Student: How does a nanobody grip a site that mixes aromatic rings, charged side chains and exposed backbone? The target is BgtE-5665, from Blumeria.

Target sequence: MKTFQIASIVAVLSFLKPIVAKKLFYCGPAEVSVEHVDSVAKYLWTHKIWTYQSDHEGAFPHYYGESDYGELRKFPLLPSGFVWTFGSFNHYVVSNEKGDYIKLYYVGTDGTVECDIPRD

Starting nanobody sequence: QVQLVESGGGLVQAGDSLRLSCAASGLTFSNSEMGWFRQAPGREREFVASISSSGSKTYGTDSVKGRFAISRDNAKNTMYLQMNSLKPEDTAVYYCAAAEDVDYGYYPFYWGQGTQVTVSS

Tutor: It has to cover the rings while finding partners for the polar groups it shields from water. All structures here are modelled, so every effect on binding is a prediction, not a measurement. Mutations are always in the binder, numbered sequentially along its chain, and each trial is compared with the best design so far, the template.

Student: Is Ser50→Gln an upgrade?

Tutor: No, a large predicted downgrade. The binder's Ser50, in CDR2, rests against the target's Trp50, and with glutamine no reliable bound arrangement emerges. The longer side chain probably lacks room beside the indole ring.

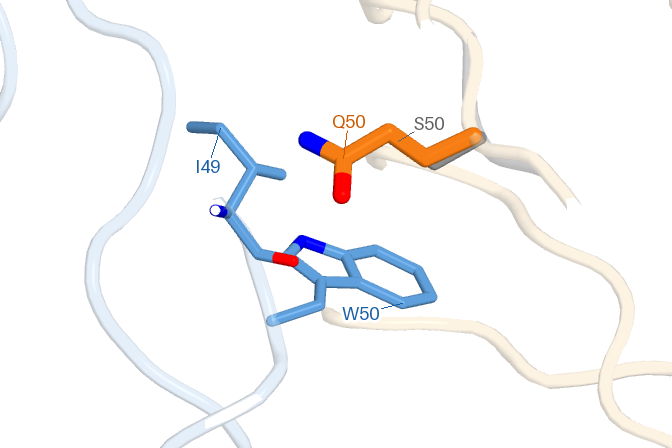
Ser50→Gln laid onto the earlier pose near target Ile49 and Trp50, with the old side chain gray, the new one orange and target residues blue. Throughout, dashed lines are the polar contacts of just the one model drawn; a bond that most other predictions lack is treated as absent in the text.

Student: What verdict would you give Tyr104→Asp/Gly105→Arg/Phe109→Leu?

Tutor: Favourable; predicted binding goes up, and this becomes the template. In CDR3, Tyr104 only grazes the target, whereas Asp104 hydrogen-bonds to target Tyr92 and Thr112 and, through its backbone, Lys74. Arg105 trades glycine's backbone bond with target Phe89 for a hydrogen bond to Asn90 and packing against Val107.

Leu109 keeps phenylalanine's contact with target Trp50, exchanges Gly58 and Ala59 for Gln53, and pairs its backbone with Asp55. The new hydrogen bonds may outweigh a lost salt bridge from binder Asp101 to target Lys74, but no single mutation can take the credit.

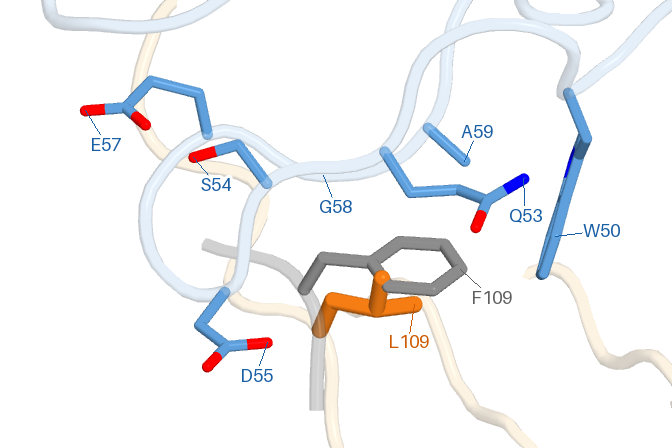
Phe109→Leu among target Trp50, Gln53, Asp55, Gly58 and Ala59.

Student: Is Asp104→Gln deleterious to binding?

Tutor: Yes, it is predicted to be deleterious. Glutamine keeps the hydrogen bond to target Thr112 but loses those to Tyr92 and Lys74, along with aspartate's packing. Binder Tyr107 also loses its backbone bond to target Gly58. Aspartate's short reach and charged oxygens seem better matched to the two target hydroxyls, so it stays.

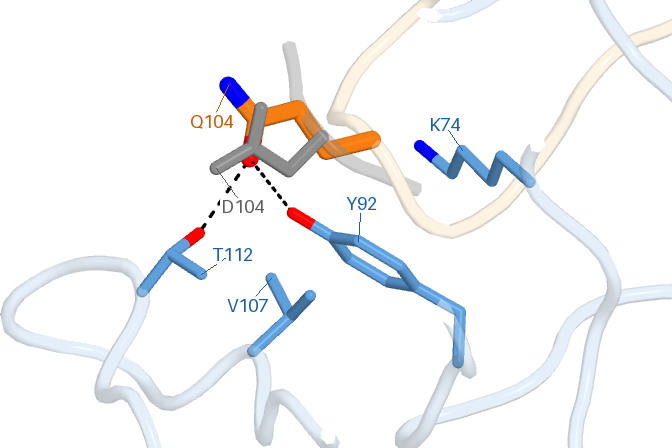
Asp104→Gln beside target Lys74, Tyr92, Val107 and Thr112.

Student: Would Ser56→Gly/Tyr59→Glu/Leu109→Asn be considered affinity-maturing?

Tutor: No, it sharply erodes predicted affinity, leaving no dependable pose. In the template, Ser56 merely brushes target Tyr63, Tyr59 contacts target Ile49 and Glu71, and Leu109 lies against target Trp50 and Gln53. Glutamate might repel Glu71, and asparagine might cover Trp50 poorly, but this trial cannot separate those effects.

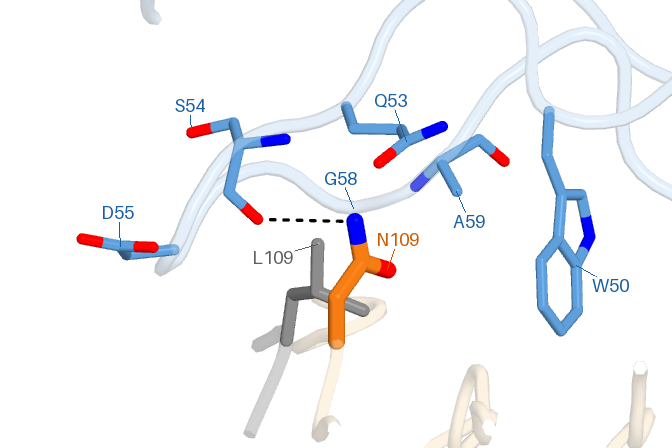
Leu109→Asn near target Trp50, Gln53 and Asp55.

Student: Is Ser50→Gly/Asp104→Thr/Tyr106→Leu an upgrade?

Tutor: No, a steep downgrade in the predictions, with the binder's placement uncertain. Binder Ser50 lightly touches target Ile49 and Trp50 in the template, as Tyr106 does target His56. Disturbing Asp104's hydrogen bonds is a plausible cause, though either accompanying mutation could contribute.

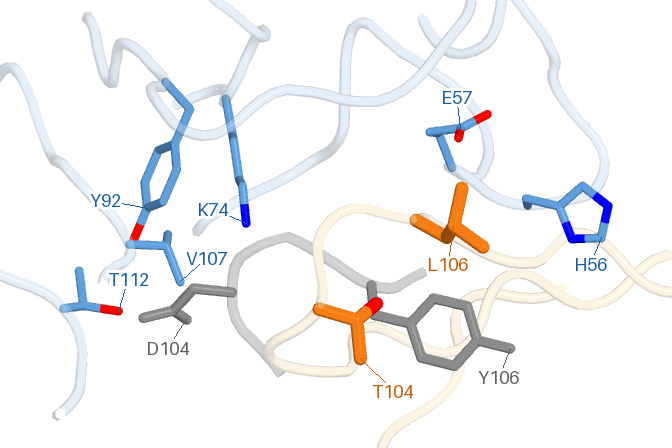
Asp104→Thr/Tyr106→Leu laid onto the earlier pose near target His56, Lys74, Tyr92 and Thr112.

Student: What is your verdict on Gly35→Thr?

Tutor: Unfavourable; predicted binding falls a long way. Gly35, in CDR1, just reaches target Trp50, and the threonine variant finds no convincing pose. Glycine may be valuable here for the space it leaves, which a branched side chain would fill.

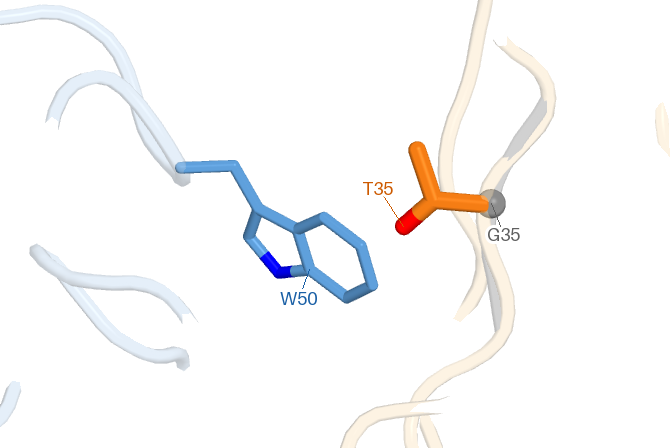
Gly35→Thr laid onto the earlier pose beside target Trp50.

Student: Is Gly35→Gln deleterious?

Tutor: Yes, severely so in the predictions, again without a trustworthy pose. A flexible side chain fares as poorly as a branched one, which supports the idea that target Trp50 needs this space.

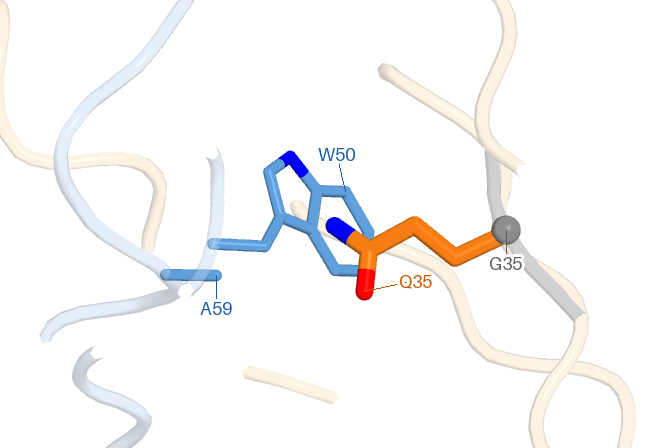
Gly35→Gln laid onto the earlier pose near target Trp50 and Ala59.

Student: Would Lys57→Ser/Arg105→Pro/Leu109→Asp mature affinity?

Tutor: No, predicted affinity stays about flat, and the template stands. The binder docks differently, however. Lys57's salt bridge to target Glu71 gives way to a faint serine contact with Glu31. Pro105 meets target Ser39, Val40, Tyr43 and Val83 instead of Asn90 and Val107, and Asp109 has no stable partner. The tie therefore says little about what the original site tolerates.

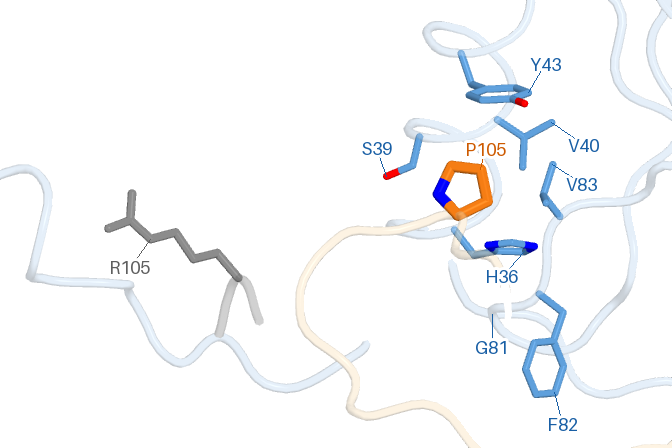
Arg105→Pro with the old binder laid onto the new pose, near target Ser39, Val40, Tyr43 and Val83.

Student: Is Leu109→His an upgrade?

Tutor: No, a major predicted downgrade. Leucine nestles against target Trp50 and Gln53 while its backbone bonds to Asp55; histidine yields no well-defined complex. The starting design has phenylalanine here, so polarity is a likelier problem than the ring's size.

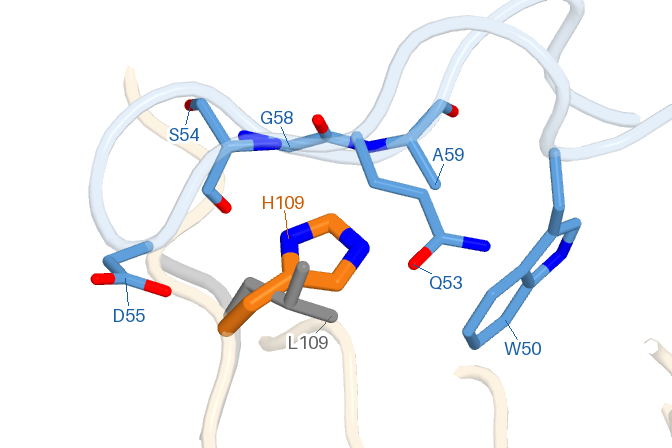
Leu109→His near target Trp50, Gln53 and Asp55.

Student: What verdict would you give Tyr107→Asn?

Tutor: Favourable; computed binding rises, making this the new template. Tyrosine leans on target His62 and Lys74, hydrogen-bonds to that lysine, and pairs its backbone with Gly58. Asparagine gives up the side-chain contacts but makes backbone bonds with both target His56 and Gly58. A smaller residue may let CDR3 settle more closely along the target's backbone.

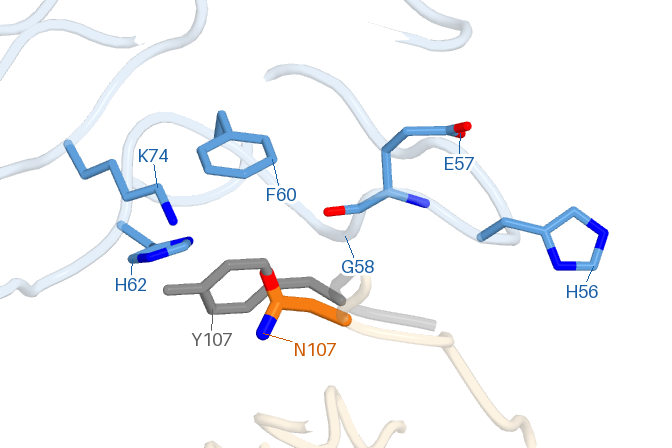
Tyr107→Asn among target His56, Gly58, His62 and Lys74.

Student: Is Ala99→Met deleterious to binding?

Tutor: No, it is predicted to be advantageous, and it joins the template. This CDR3 alanine touches only target Trp50, while methionine also reaches Gly58, Ala59 and His62. Its flexible, nonpolar chain probably fills spare room beside the tryptophan.

Nearby packing shifts too. Binder Ala97, Leu109 and Trp111 gain contacts with target Trp50, Ala59 and Gln53, respectively, while binder Glu33, Phe37 and Phe47 lose theirs with target His62, Gln53 and Trp50.

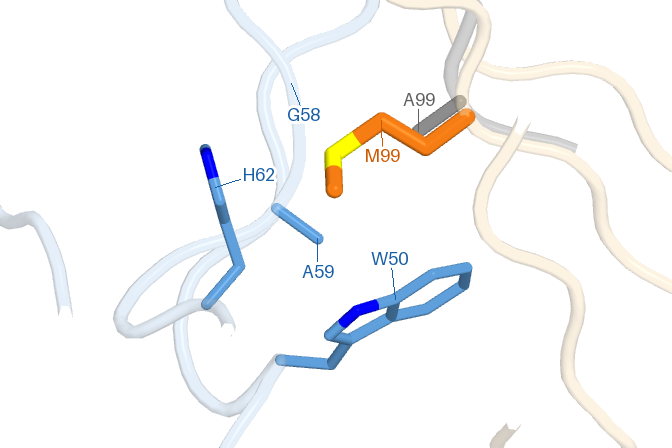
Ala99→Met beside target Trp50, Gly58, Ala59 and His62.

Student: Would Lys57→Arg/Asp104→Leu/Asn107→Asp count as affinity-maturing?

Tutor: No, it erodes modelled affinity. Arg57 keeps the salt bridge to target Glu71 and adds one to Glu66. Asp107 bridges to target Lys74 and shifts a backbone bond from His56 to Glu57, and binder Asp62 bridges to target Lys48. Leu104, though, loses all of aspartate's steady contacts. That loss may dominate, since exposed salt bridges often contribute little, but the mutations are not tested separately.

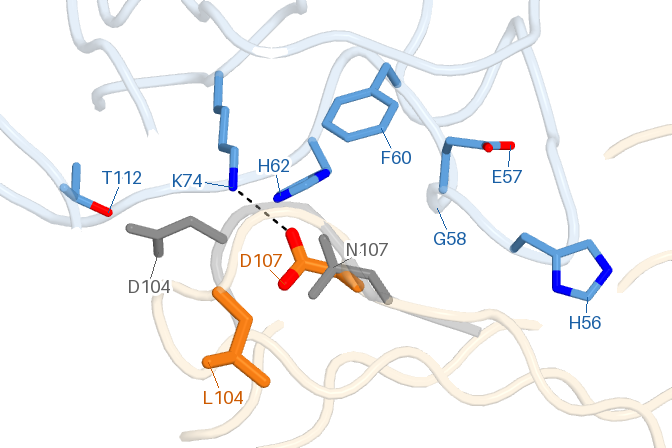
Asn107→Asp/Asp104→Leu near target His56, Glu57, Gly58, Lys74 and Thr112.

Student: Is Ser56→Thr an upgrade?

Tutor: No, more of a predicted sidegrade, so serine stays. This CDR2 serine only skims target Tyr63, and threonine makes no lasting contact. The position appears peripheral.

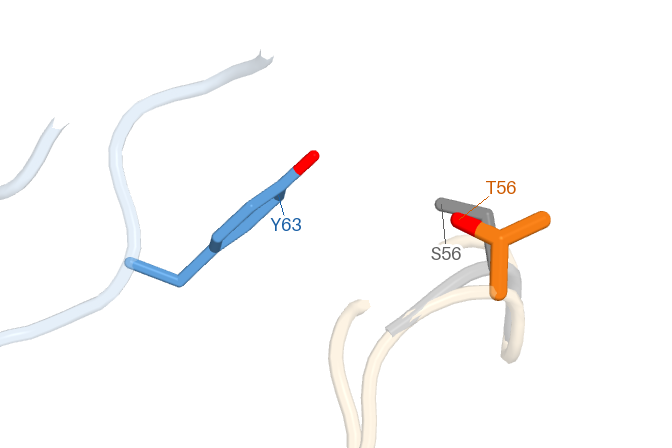
Ser56→Thr near target Tyr63.

Student: What is the verdict on Asn107→Gly?

Tutor: Unfavourable; expected binding drops steeply. Glycine keeps the backbone bond to target Gly58 but loses the one to His56. Binder Arg105, Tyr106 and Trp111 also lose their packing against target Phe89, His56 and Gln53, respectively. Shrinking this residue has a limit, perhaps because glycine leaves the loop too flexible.

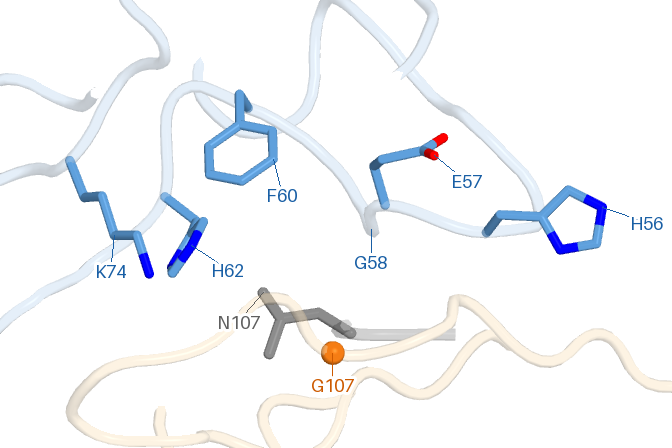
Asn107→Gly among target His56, Glu57 and Gly58.

Student: Is Ala98→Ser deleterious?

Tutor: Yes, strongly so by prediction, with no credible pose. Ala98, in CDR3, hardly meets target Trp50, so the contacts do not explain a loss this large.

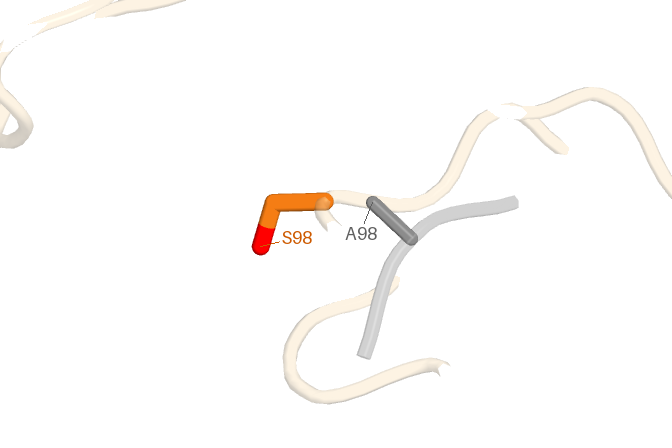
Ala98→Ser, with no target residue close enough to be drawn.

Student: Would Tyr106→Phe be an affinity-maturing mutation?

Tutor: No, predicted affinity is essentially flat, and the template keeps tyrosine. Either ring lies against target His56, suggesting that the hydroxyl adds little at this CDR3 position.

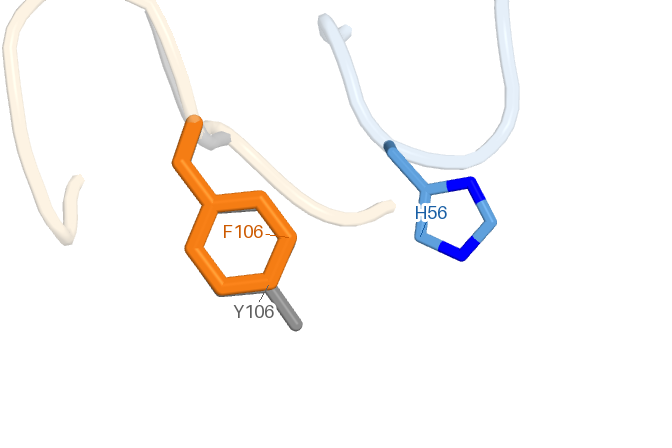
Tyr106→Phe beside target His56.

Student: Is Tyr59→Phe an upgrade?

Tutor: No, a large computed downgrade. In CDR2, Tyr59 sits against target Ile49, Tyr63 and Glu71 and hydrogen-bonds to that glutamate. Phenylalanine lacks only the hydroxyl, yet the binder can no longer be placed reliably. That points to the bond with the charged carboxylate as an anchor.

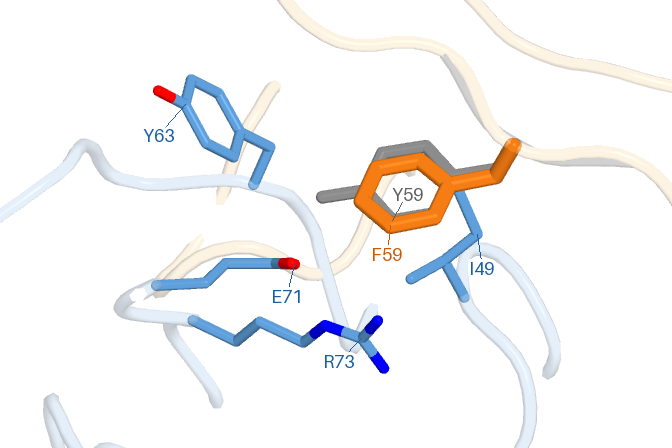
Tyr59→Phe laid onto the earlier pose near target Ile49, Tyr63, Glu71 and Arg73.

Student: What verdict would you give Asn107→His?

Tutor: Neutral; predicted binding is about level, so asparagine stays. Histidine keeps the backbone bonds to target His56 and Gly58, adds hydrogen bonds to Glu57 and Lys74, and touches His62. Meanwhile binder Asp104 loses its bond to target Tyr92, and binder Phe37 replaces Trp111 against target Gln53. The gains and losses may cancel.

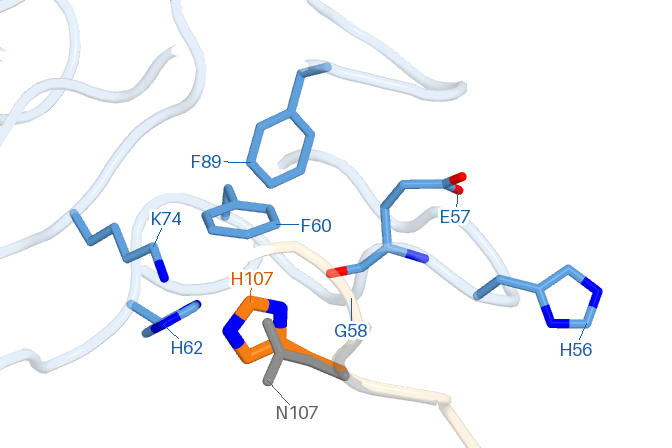
Asn107→His among target His56, Glu57, Gly58, His62 and Lys74.

Student: Which design comes out best overall?

Tutor: The one carrying Ala99→Met/Tyr104→Asp/Gly105→Arg/Tyr107→Asn/Phe109→Leu, all in CDR3. It is predicted to bind far better than the start, with a confidently modelled interface.

Final sequence: QVQLVESGGGLVQAGDSLRLSCAASGLTFSNSEMGWFRQAPGREREFVASISSSGSKTYGTDSVKGRFAISRDNAKNTMYLQMNSLKPEDTAVYYCAAMEDVDDRYNPLYWGQGTQVTVSS

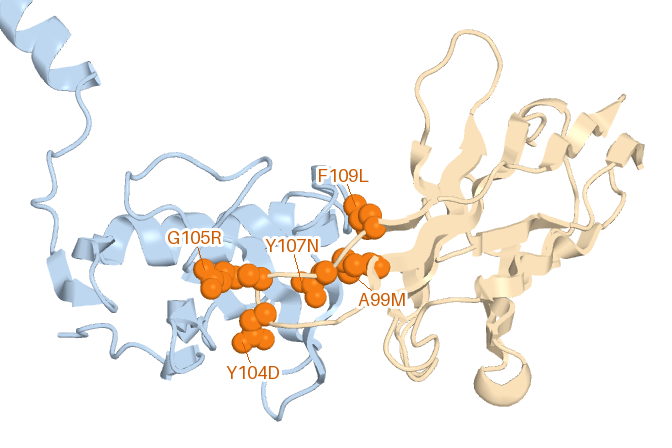
The whole final complex, with the target pale blue, the binder pale orange and side chains that differ from the start as orange spheres.

Student: So what does this target want from a binder?

Tutor: The predictions favour a largely nonpolar pocket around target Trp50, built from binder Phe37, Ala97 and a long, flexible Met99, with Glu33 supplying a hydrogen bond. Nearby, they favour a nonpolar Leu109 and small residues at binder positions 35 and 50.

They also favour well-placed polar groups: binder Tyr59's hydroxyl and Lys57's charge facing target Glu71, and binder Asp104 facing target Tyr92 and Thr112. Binder position 107 does best with asparagine or histidine, its backbone paired with target His56 and Gly58, and position 106 accepts tyrosine or phenylalanine. Binder Arg105 reaches target Phe89 and Asn90, though its own contribution is never isolated.

The predictions argue against crowding binder positions 35 and 50, replacing Asp104, removing Tyr59's hydroxyl, or placing serine at 98, glycine at 107 or, in this pose, a polar residue at 109. Extra salt bridges should not be expected to make up for a lost set of well-fitted hydrogen bonds.